The target is an HdeA/HdeB family chaperone from Rhodoblastus.

Target sequence: MKKTAICLALGLALAPTVSSAQLMIDTTKITCGEFVAMSPADADMVASWFSGWFNQKLGYTLVDLEAFHRNTANIAKYCAANPKDQLFGVVQAAVNQAVKKQ

Starting nanobody, numbered sequentially along the chain: QVQLVESGGGLVQAGGSLRLSCAASGSLSGLLAMGWYRQAPGKQRELVAVISSAGRTFYADSVEGRSTISSDNAKNTVYLQLSSLKPEDTAVYYCNADILRYGPTREYYDYWGQGTQVTVSS

Modelled complex:
């Protein structure tokens, strides 16, 4: 009887169970302070969502990616100085101003 | 419940440098960002620099390229390095912390230090 069980203990003892993964965000309630505290990846995801939301409302299907990144950075800079503002309103105001220039 | 204590201000000659420190104590749960603002006599308080809890940094145009904000999370301390100082940088510099806590409602807390004077002589 010769079963040397190879203990391929993969060293996963510290792996937690999957955390509670359901995160729901009401985009009308995101504050500027929360936006600047997001990771860059989360901030880009939120900015992309607003870009799609407002572009759909305006009937636009083309996205200038350089302008998108510049506008996102400008909004983040505004938000750092105005942490109590609601992000949705800040983006709406920026969109309204851009439409006016046309 | 949060106290912010600034240090490192003083008199410096134009072209010189200063490092401001802000030590935070108390409950920082829900911290979104810490930053530096300044107010010169007869002027409105203005942003200088912010560091978010994600480590993102933001600077006012007037100090961009001449300032660096950083944090030492082990010490709950935020630093502002100012260089190439000009007489127009003369102001009281205030540390700020923005905290948002989620209870039954969103509760926003805005904490300020006492301020530290920076004076830049020509």
């Amino acid at each position: 009887m010769k079963k040397t069980a190879i203990c391929l203990a993969l060293g996963l003892a510290l792996a937690p169970t999957v955390s509670s993964a359901q995160l729901m965000i009401d985009t009308t309630k995101i504050t500027c302070g929360e936006f600047v505290a997001m990771s860059p990846a989360d901030a880009d995801m939120v900015a992309s969502w607003f870009s799609g939301w407002f572009n759909q409302k305006l009937g636009y299907t083309l996205v200038d990616l350089e302008a998108f990144h510049r506008n996102t950075a400008n909004i983040a800079k505004y938000c750092a100085a105005n942490p109590k503002d609601q992000l949705f309103g800040v983006v709406q105001a920026a969109v309204n101003q851009a439409v006016k220039k046309q | 419940q949060v106290q912010l204590v600034e240090s490192g201000g003083g008199l410096v000659q134009a072209g010189g440098s200063l490092r401001l420190s802000c030590a935070a104590s108390g409950s920082l749960s829900g911290l979104l960002a810490m930053g530096w603002y300044r107010q010169a006599p007869g002027k409105q308080r203005e942003l200088v620099a912010v560091i978010s809890s994600a480590g993102r940094t933001f600077y006012a145009d007037s100090v961009e390229g001449r300032s660096t904000i950083s944090s030492d999370n082990a010490k709950n301390t935020v630093y502002l390095q100012l260089s190439s100082l000009k007489p127009e940088d003369t102001a009281v510099y205030y540390c700020n912390a923005d905290i948002l806590r989620y209870g039954p409602t969103r509760e926003y807390y805005d904490y300020w230090g006492q301020g530290t004077q920076v004076t830049v002589s020509s």

All structures and binding changes described here were predicted by computer, and none was measured experimentally.

The first mutant carried isoleucine in place of the nanobody's Tyr108, a CDR3 residue that lay against Pro83 and Lys84 of the target. Predicted affinity was lower, and the starting design remained the template for further substitutions. The complex could not be modelled reliably; the loss of either tyrosine's reach or its polar tip may have mattered.

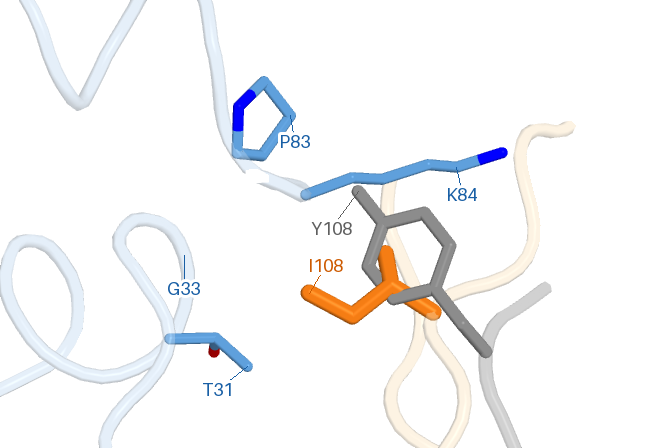
Isoleucine in place of Tyr108 near target Thr31, Pro83 and Lys84, with the old side chain gray, the new one orange and target residues blue. Only one of the repeated predictions is pictured each time, with dashes for its possible hydrogen bonds; the text follows the consensus of the predictions, so the two can differ.

Glutamate in place of Leu32 in CDR1 was combined with asparagines in place of Val50 and Ala54 in CDR2. Leu32 had covered target Gly33, Glu34 and Ala37, Val50 had met Ala80, and Ala54 had grazed Ala37 through Ser39. The set was predicted to impair binding severely. No dependable binding mode emerged. Polar groups on nonpolar patches and a new charge beside Glu34 were plausible liabilities, though their effects could not be separated.

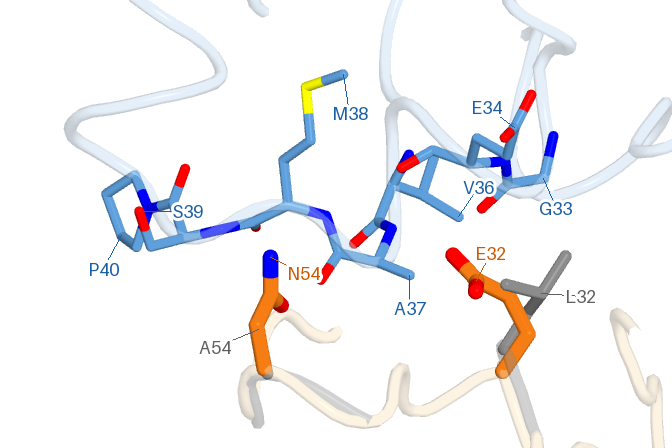
Glutamate and asparagine in place of Leu32 and Ala54, overlaid on the earlier pose beside target Gly33, Glu34 and Ala37 through Ser39.

Asparagine was tried in place of Phe58, whose CDR2 ring rested on target Val36, Ala76, Lys77 and Ala80. Predicted affinity was far lower, and the nanobody's placement became uncertain. A small amide presumably could not cover this largely hydrophobic surface.

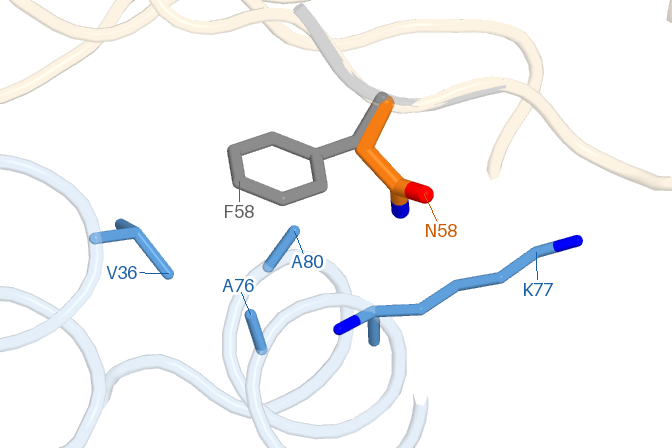
Asparagine in place of Phe58, overlaid on the earlier pose with target Val36, Ala76, Lys77 and Ala80.

Ser52 in CDR2 formed a hydrogen bond to the backbone of target Val36. Aspartate in its place was expected to reduce affinity sharply. No reliable complex resulted, perhaps because a larger, charged group fitted poorly so near the target's main chain.

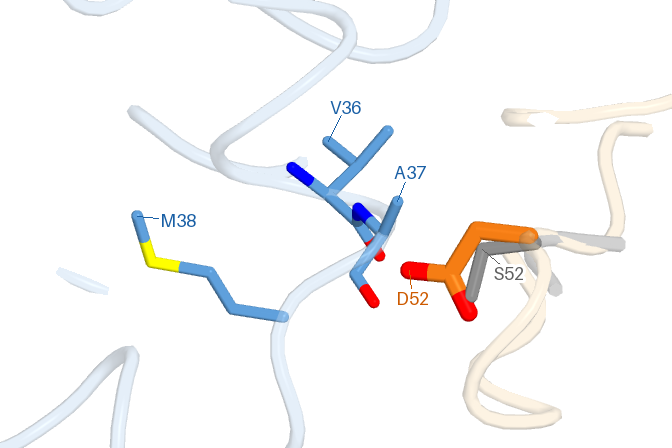
Aspartate in place of Ser52, overlaid on the earlier pose near target Val36, Ala37 and Met38.

Glycine in place of Ser52 removed the same hydrogen-bonding side chain altogether. Predicted binding was improved, and this mutant became the template. Gly52 only brushed target Val36 and Ala37, and Phe58 lost its contact with Lys77, but the nanobody's Ala54 now met Ser39 and its Arg56 bonded to the backbone of Met38. Removing the side chain apparently let the loop settle more favorably.

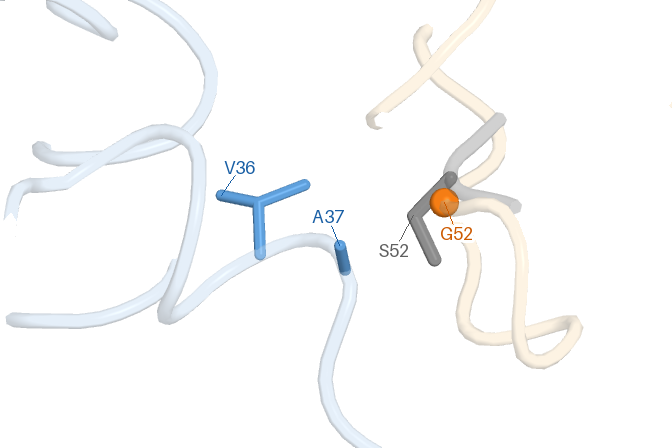
Glycine in place of Ser52 beside target Val36 and Ala37.

The next mutant had isoleucine in place of Arg106 in CDR3. The arginine had leaned on target Lys29, bonded to its backbone and formed a salt bridge with Glu34. Predicted binding was greatly reduced. The pose was left in doubt, probably because a hydrocarbon side chain could supply neither polar interaction.

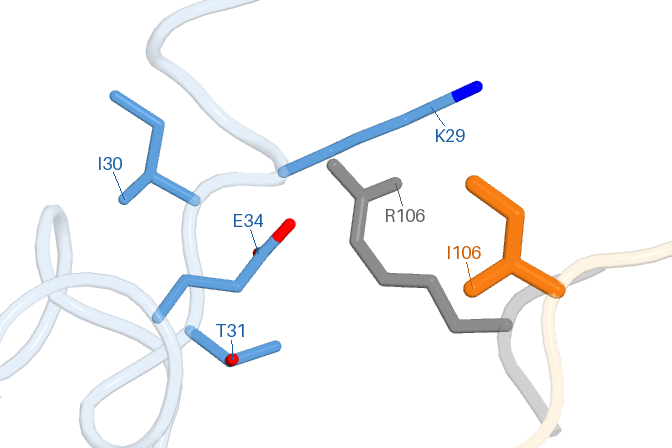
Isoleucine in place of Arg106, overlaid on the earlier pose with target Lys29 and Glu34.

Leucine in place of Thr57, serine in place of Gly103 and phenylalanine in place of Tyr108 were introduced together. Only Tyr108 had consistently touched the target, lying in this template against Thr31 and Lys84 and hydrogen-bonding to Thr31. The combination was expected to reduce affinity. Phe108 rested on Pro83 and Lys84, Leu57 and Ser103 made no lasting contact, and Arg56 lost its bond to Met38. The missing hydroxyl was a possible cause, but was not tested alone.

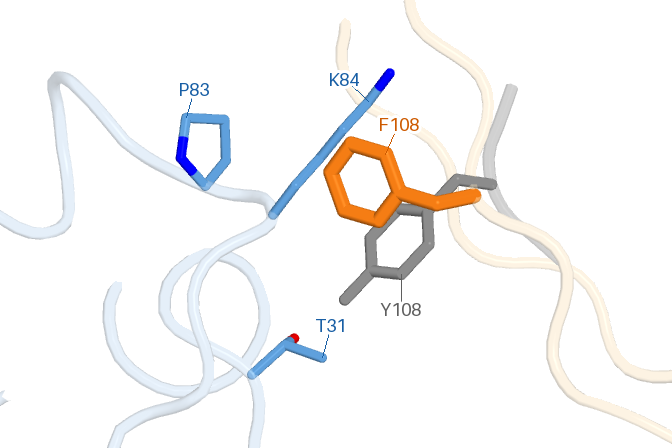
Phenylalanine in place of Tyr108 with target Thr31, Pro83 and Lys84.

Tyrosine was then put in place of Gly52, which lightly touched target Val36 and Ala37. Predicted affinity was much lower, with no trustworthy arrangement of the partners. Together with the aspartate and glycine results, this suggested that the position had very little room.

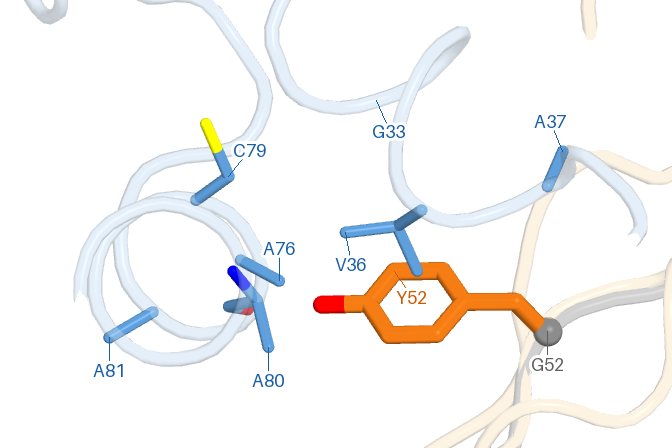
Tyrosine in place of Gly52, overlaid on the earlier pose among target Val36, Ala37, Ala76 and Ala80.

Tryptophan in place of Arg106 offered a large ring where the arginine had engaged target Lys29 and Glu34. It was predicted to impair binding strongly. Again the complex was poorly defined, implying that bulk was no substitute for a flexible, positively charged side chain.

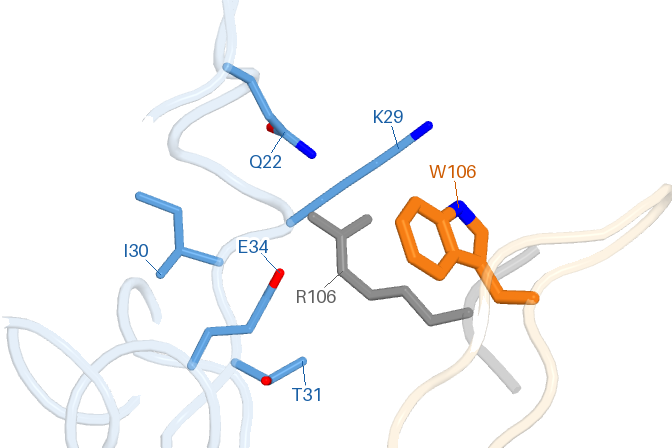
Tryptophan in place of Arg106, overlaid on the earlier pose near target Lys29, Thr31 and Glu34.

Another mutant had glutamate in place of Tyr108, the ring that contacted target Thr31 and Lys84. This substitution was expected to enhance affinity and was carried into the template. Glu108 kept a hydrogen bond to Thr31, and the backbone of the nanobody's Ala54 bonded to that of target Ala37. Meanwhile Tyr102 lost its bond to Glu34, and Arg106 stopped leaning on Lys29. Position 108 seemed to need a polar group more than a ring; nearby Lys84 may also have favored the charge, although no salt bridge appeared.

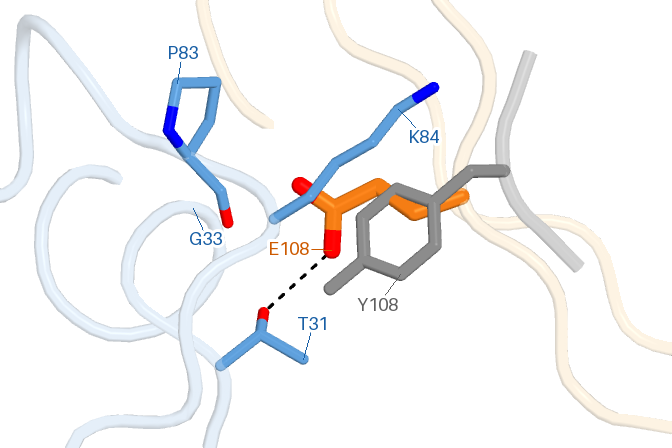
Glutamate in place of Tyr108 with target Thr31, Pro83 and Lys84.

Methionine in place of Ala33 in CDR1 came with valine in place of Tyr102 and threonine in place of Asp110 in CDR3. Ala33 had scarcely reached target Val36, Tyr102 no longer had a steady partner, and Asp110 had formed a salt bridge with Lys84. Predicted affinity was higher, and all three substitutions entered the template. Met33 spanned Val36, Ala80 and Pro83, Thr110 hydrogen-bonded to Lys84, and Val102 stayed clear of the target. Glu108 gained contact with Lys84, while Arg106 lost its bond to Lys29. Better filling of the hydrophobic patch was an attractive explanation, but no mutant isolated the methionine.

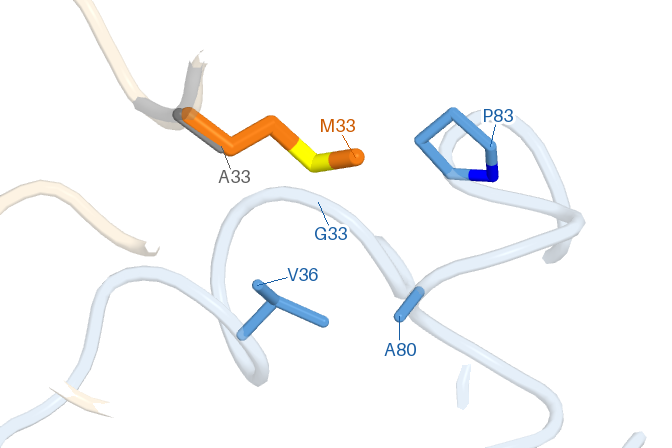
Methionine in place of Ala33 with target Val36, Ala80 and Pro83.

Arg56 in CDR2 bonded to the backbone of target Phe35 and Met38 and lay against Pro40. With glycine in its place, predicted binding was greatly reduced. Gly56 made no stable contact and the nanobody shifted, suggesting that the arginine had anchored the loop.

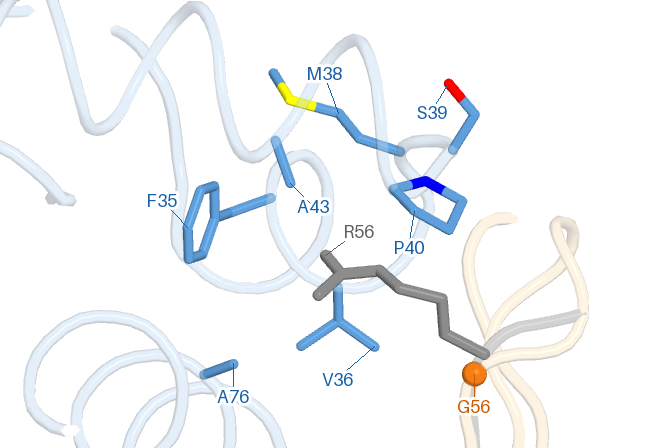
Glycine in place of Arg56 near target Phe35, Met38 and Pro40.

Glycine was also tried in place of Asp98, a CDR3 residue resting on target Pro83. The substitution was predicted to impair binding. Contact at position 98 vanished and Thr110 lost its bond to Lys84, although Glu108 gained packing against Thr31. The aspartate may have both covered Pro83 and helped organize the loop.

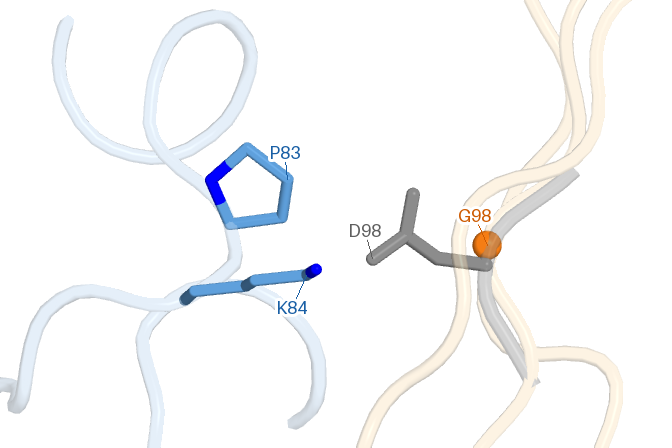
Glycine in place of Asp98 beside target Pro83 and Lys84.

Phenylalanine in place of Asp98 brought a larger, nonpolar group to the same Pro83 contact. Predicted affinity was far lower. The nanobody moved, leaving Phe98 without a steady partner, and contacts were lost from Met33 to target Ala80, Arg56 to Met38 and Tyr59 to Lys77. The ring probably could not be accommodated in the original pose.

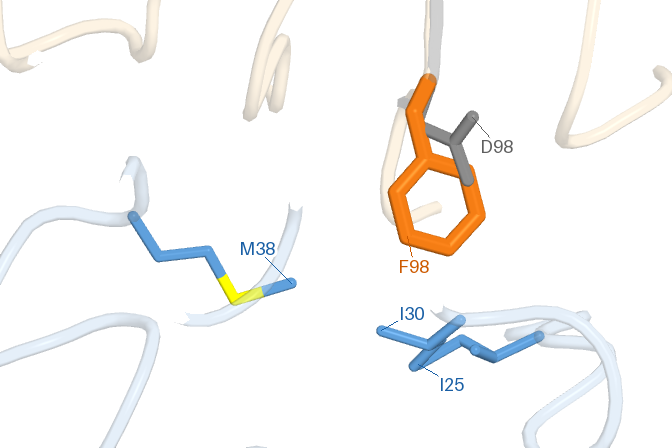
Phenylalanine in place of Asp98, with the earlier nanobody overlaid on the new pose near target Ile25, Ile30 and Met38.

Isoleucine in place of Leu32 changed only the branching of the side chain covering target Gly33, Glu34 and Ala37. Predicted binding was reduced. Ile32 kept Gly33 and Ala37 but missed Glu34, and neighboring Met33 lost Ala80, so shape appeared to matter here as well as hydrophobicity.

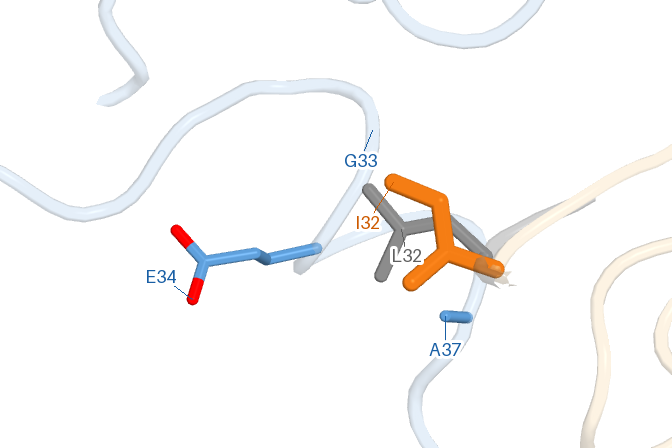
Isoleucine in place of Leu32 against target Gly33, Glu34 and Ala37.

Leucines in place of Asp98 and Glu108 were combined with glutamate in place of Thr105. Asp98 had touched target Pro83, Glu108 had engaged Thr31 and Lys84, and Thr105 had made no regular contact. This mutant was expected to reduce affinity greatly. Its pose could not be established. The result agreed with a preference for polar residues at 98 and 108, without singling out any substitution.

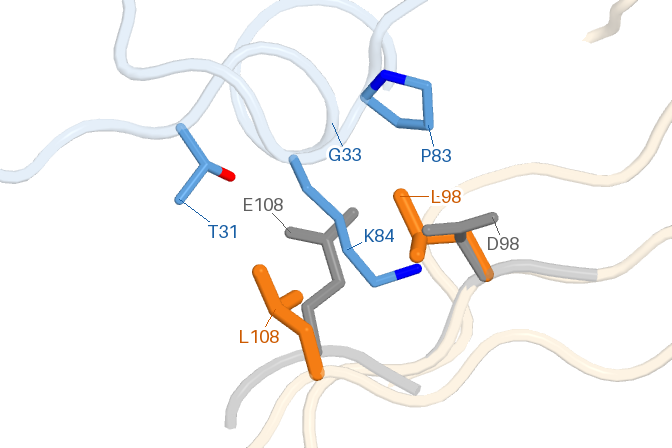
Leucines in place of Asp98 and Glu108, overlaid on the earlier pose with target Thr31, Pro83 and Lys84.

Alanine was put in place of Ser53, a CDR2 residue that just reached target Ala37. Predicted binding was essentially unchanged, and the template kept its serine. Alanine made the same light contact, suggesting that the hydroxyl contributed little.

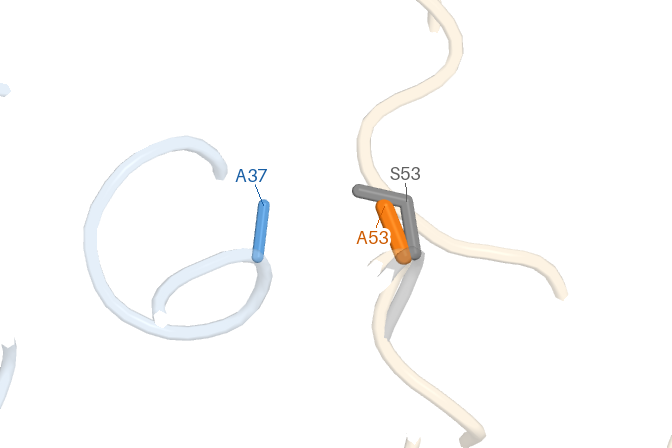
Alanine in place of Ser53 beside target Ala37.

Proline in place of Arg56, glutamine in place of Tyr59 and glutamate in place of Asp98 were tested together. Arg56 had held target Phe35, Met38 and Pro40, the Tyr59 backbone had bonded to Lys77, and Asp98 had touched Pro83. Predicted affinity was lower. Gln59 preserved the backbone bond, Glu98 kept Pro83 and added a salt bridge to Lys84, and Ala54 and Glu108 gained packing on Met38 and Thr31, respectively. However, Pro56 only skimmed Val36 and Met38, and Glu108 came near the like-charged Glu34. Losing the arginine's bonds may have outweighed the gains, though the effects were not separated.

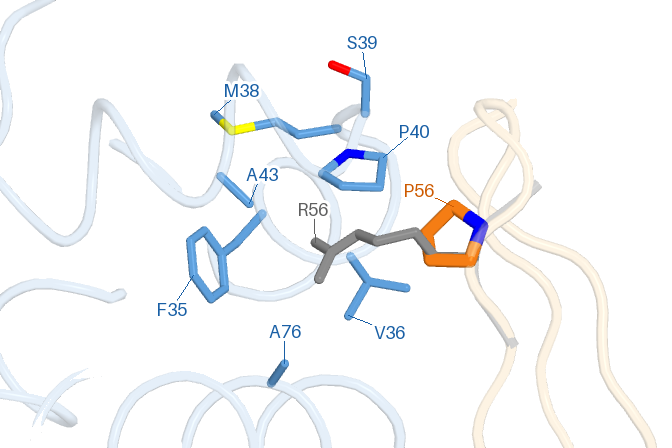
Proline in place of Arg56 near target Phe35, Val36, Met38 and Pro40.

The best design was therefore the template bearing Met33, Gly52, Val102, Glu108 and Thr110. Its complex was modelled with confidence, and its predicted affinity was far higher than that of the starting nanobody.

Final sequence: QVQLVESGGGLVQAGGSLRLSCAASGSLSGLLMMGWYRQAPGKQRELVAVIGSAGRTFYADSVEGRSTISSDNAKNTVYLQLSSLKPEDTAVYYCNADILRVGPTREEYTYWGQGTQVTVSS

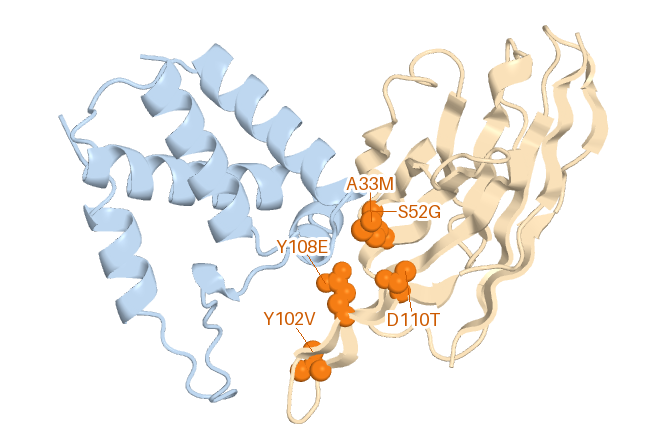
The final complex, with the target pale blue, the nanobody pale orange and the side chains that differ from the start as orange spheres.

For this target, the predictions favored a well-fitted hydrophobic center. The nanobody's Phe58, Met33, Val50 and Leu47 together covered target Val36, Ala76, Ala80, Ala81 and Pro83, while Leu32, preferred to isoleucine, lay over Gly33, Glu34 and Ala37. Glycine was favored at 52, where it apparently let CDR2 bond to the target's backbone more fully.

Around that center, the predictions favored specific polar partners: Arg56 for the backbone of target Phe35 and Met38, Arg106 for Glu34, Glu108 for Thr31, and Asp98 beside Pro83. Thr110 bonded to Lys84, and the framework's Asp61 and Glu64 paired with Lys77, although none of these was tested individually. The changes to avoid, as modelled, were bulk or negative charge at 52, a small polar residue at 58, removal of either arginine, and nonpolar side chains at 98 or 108.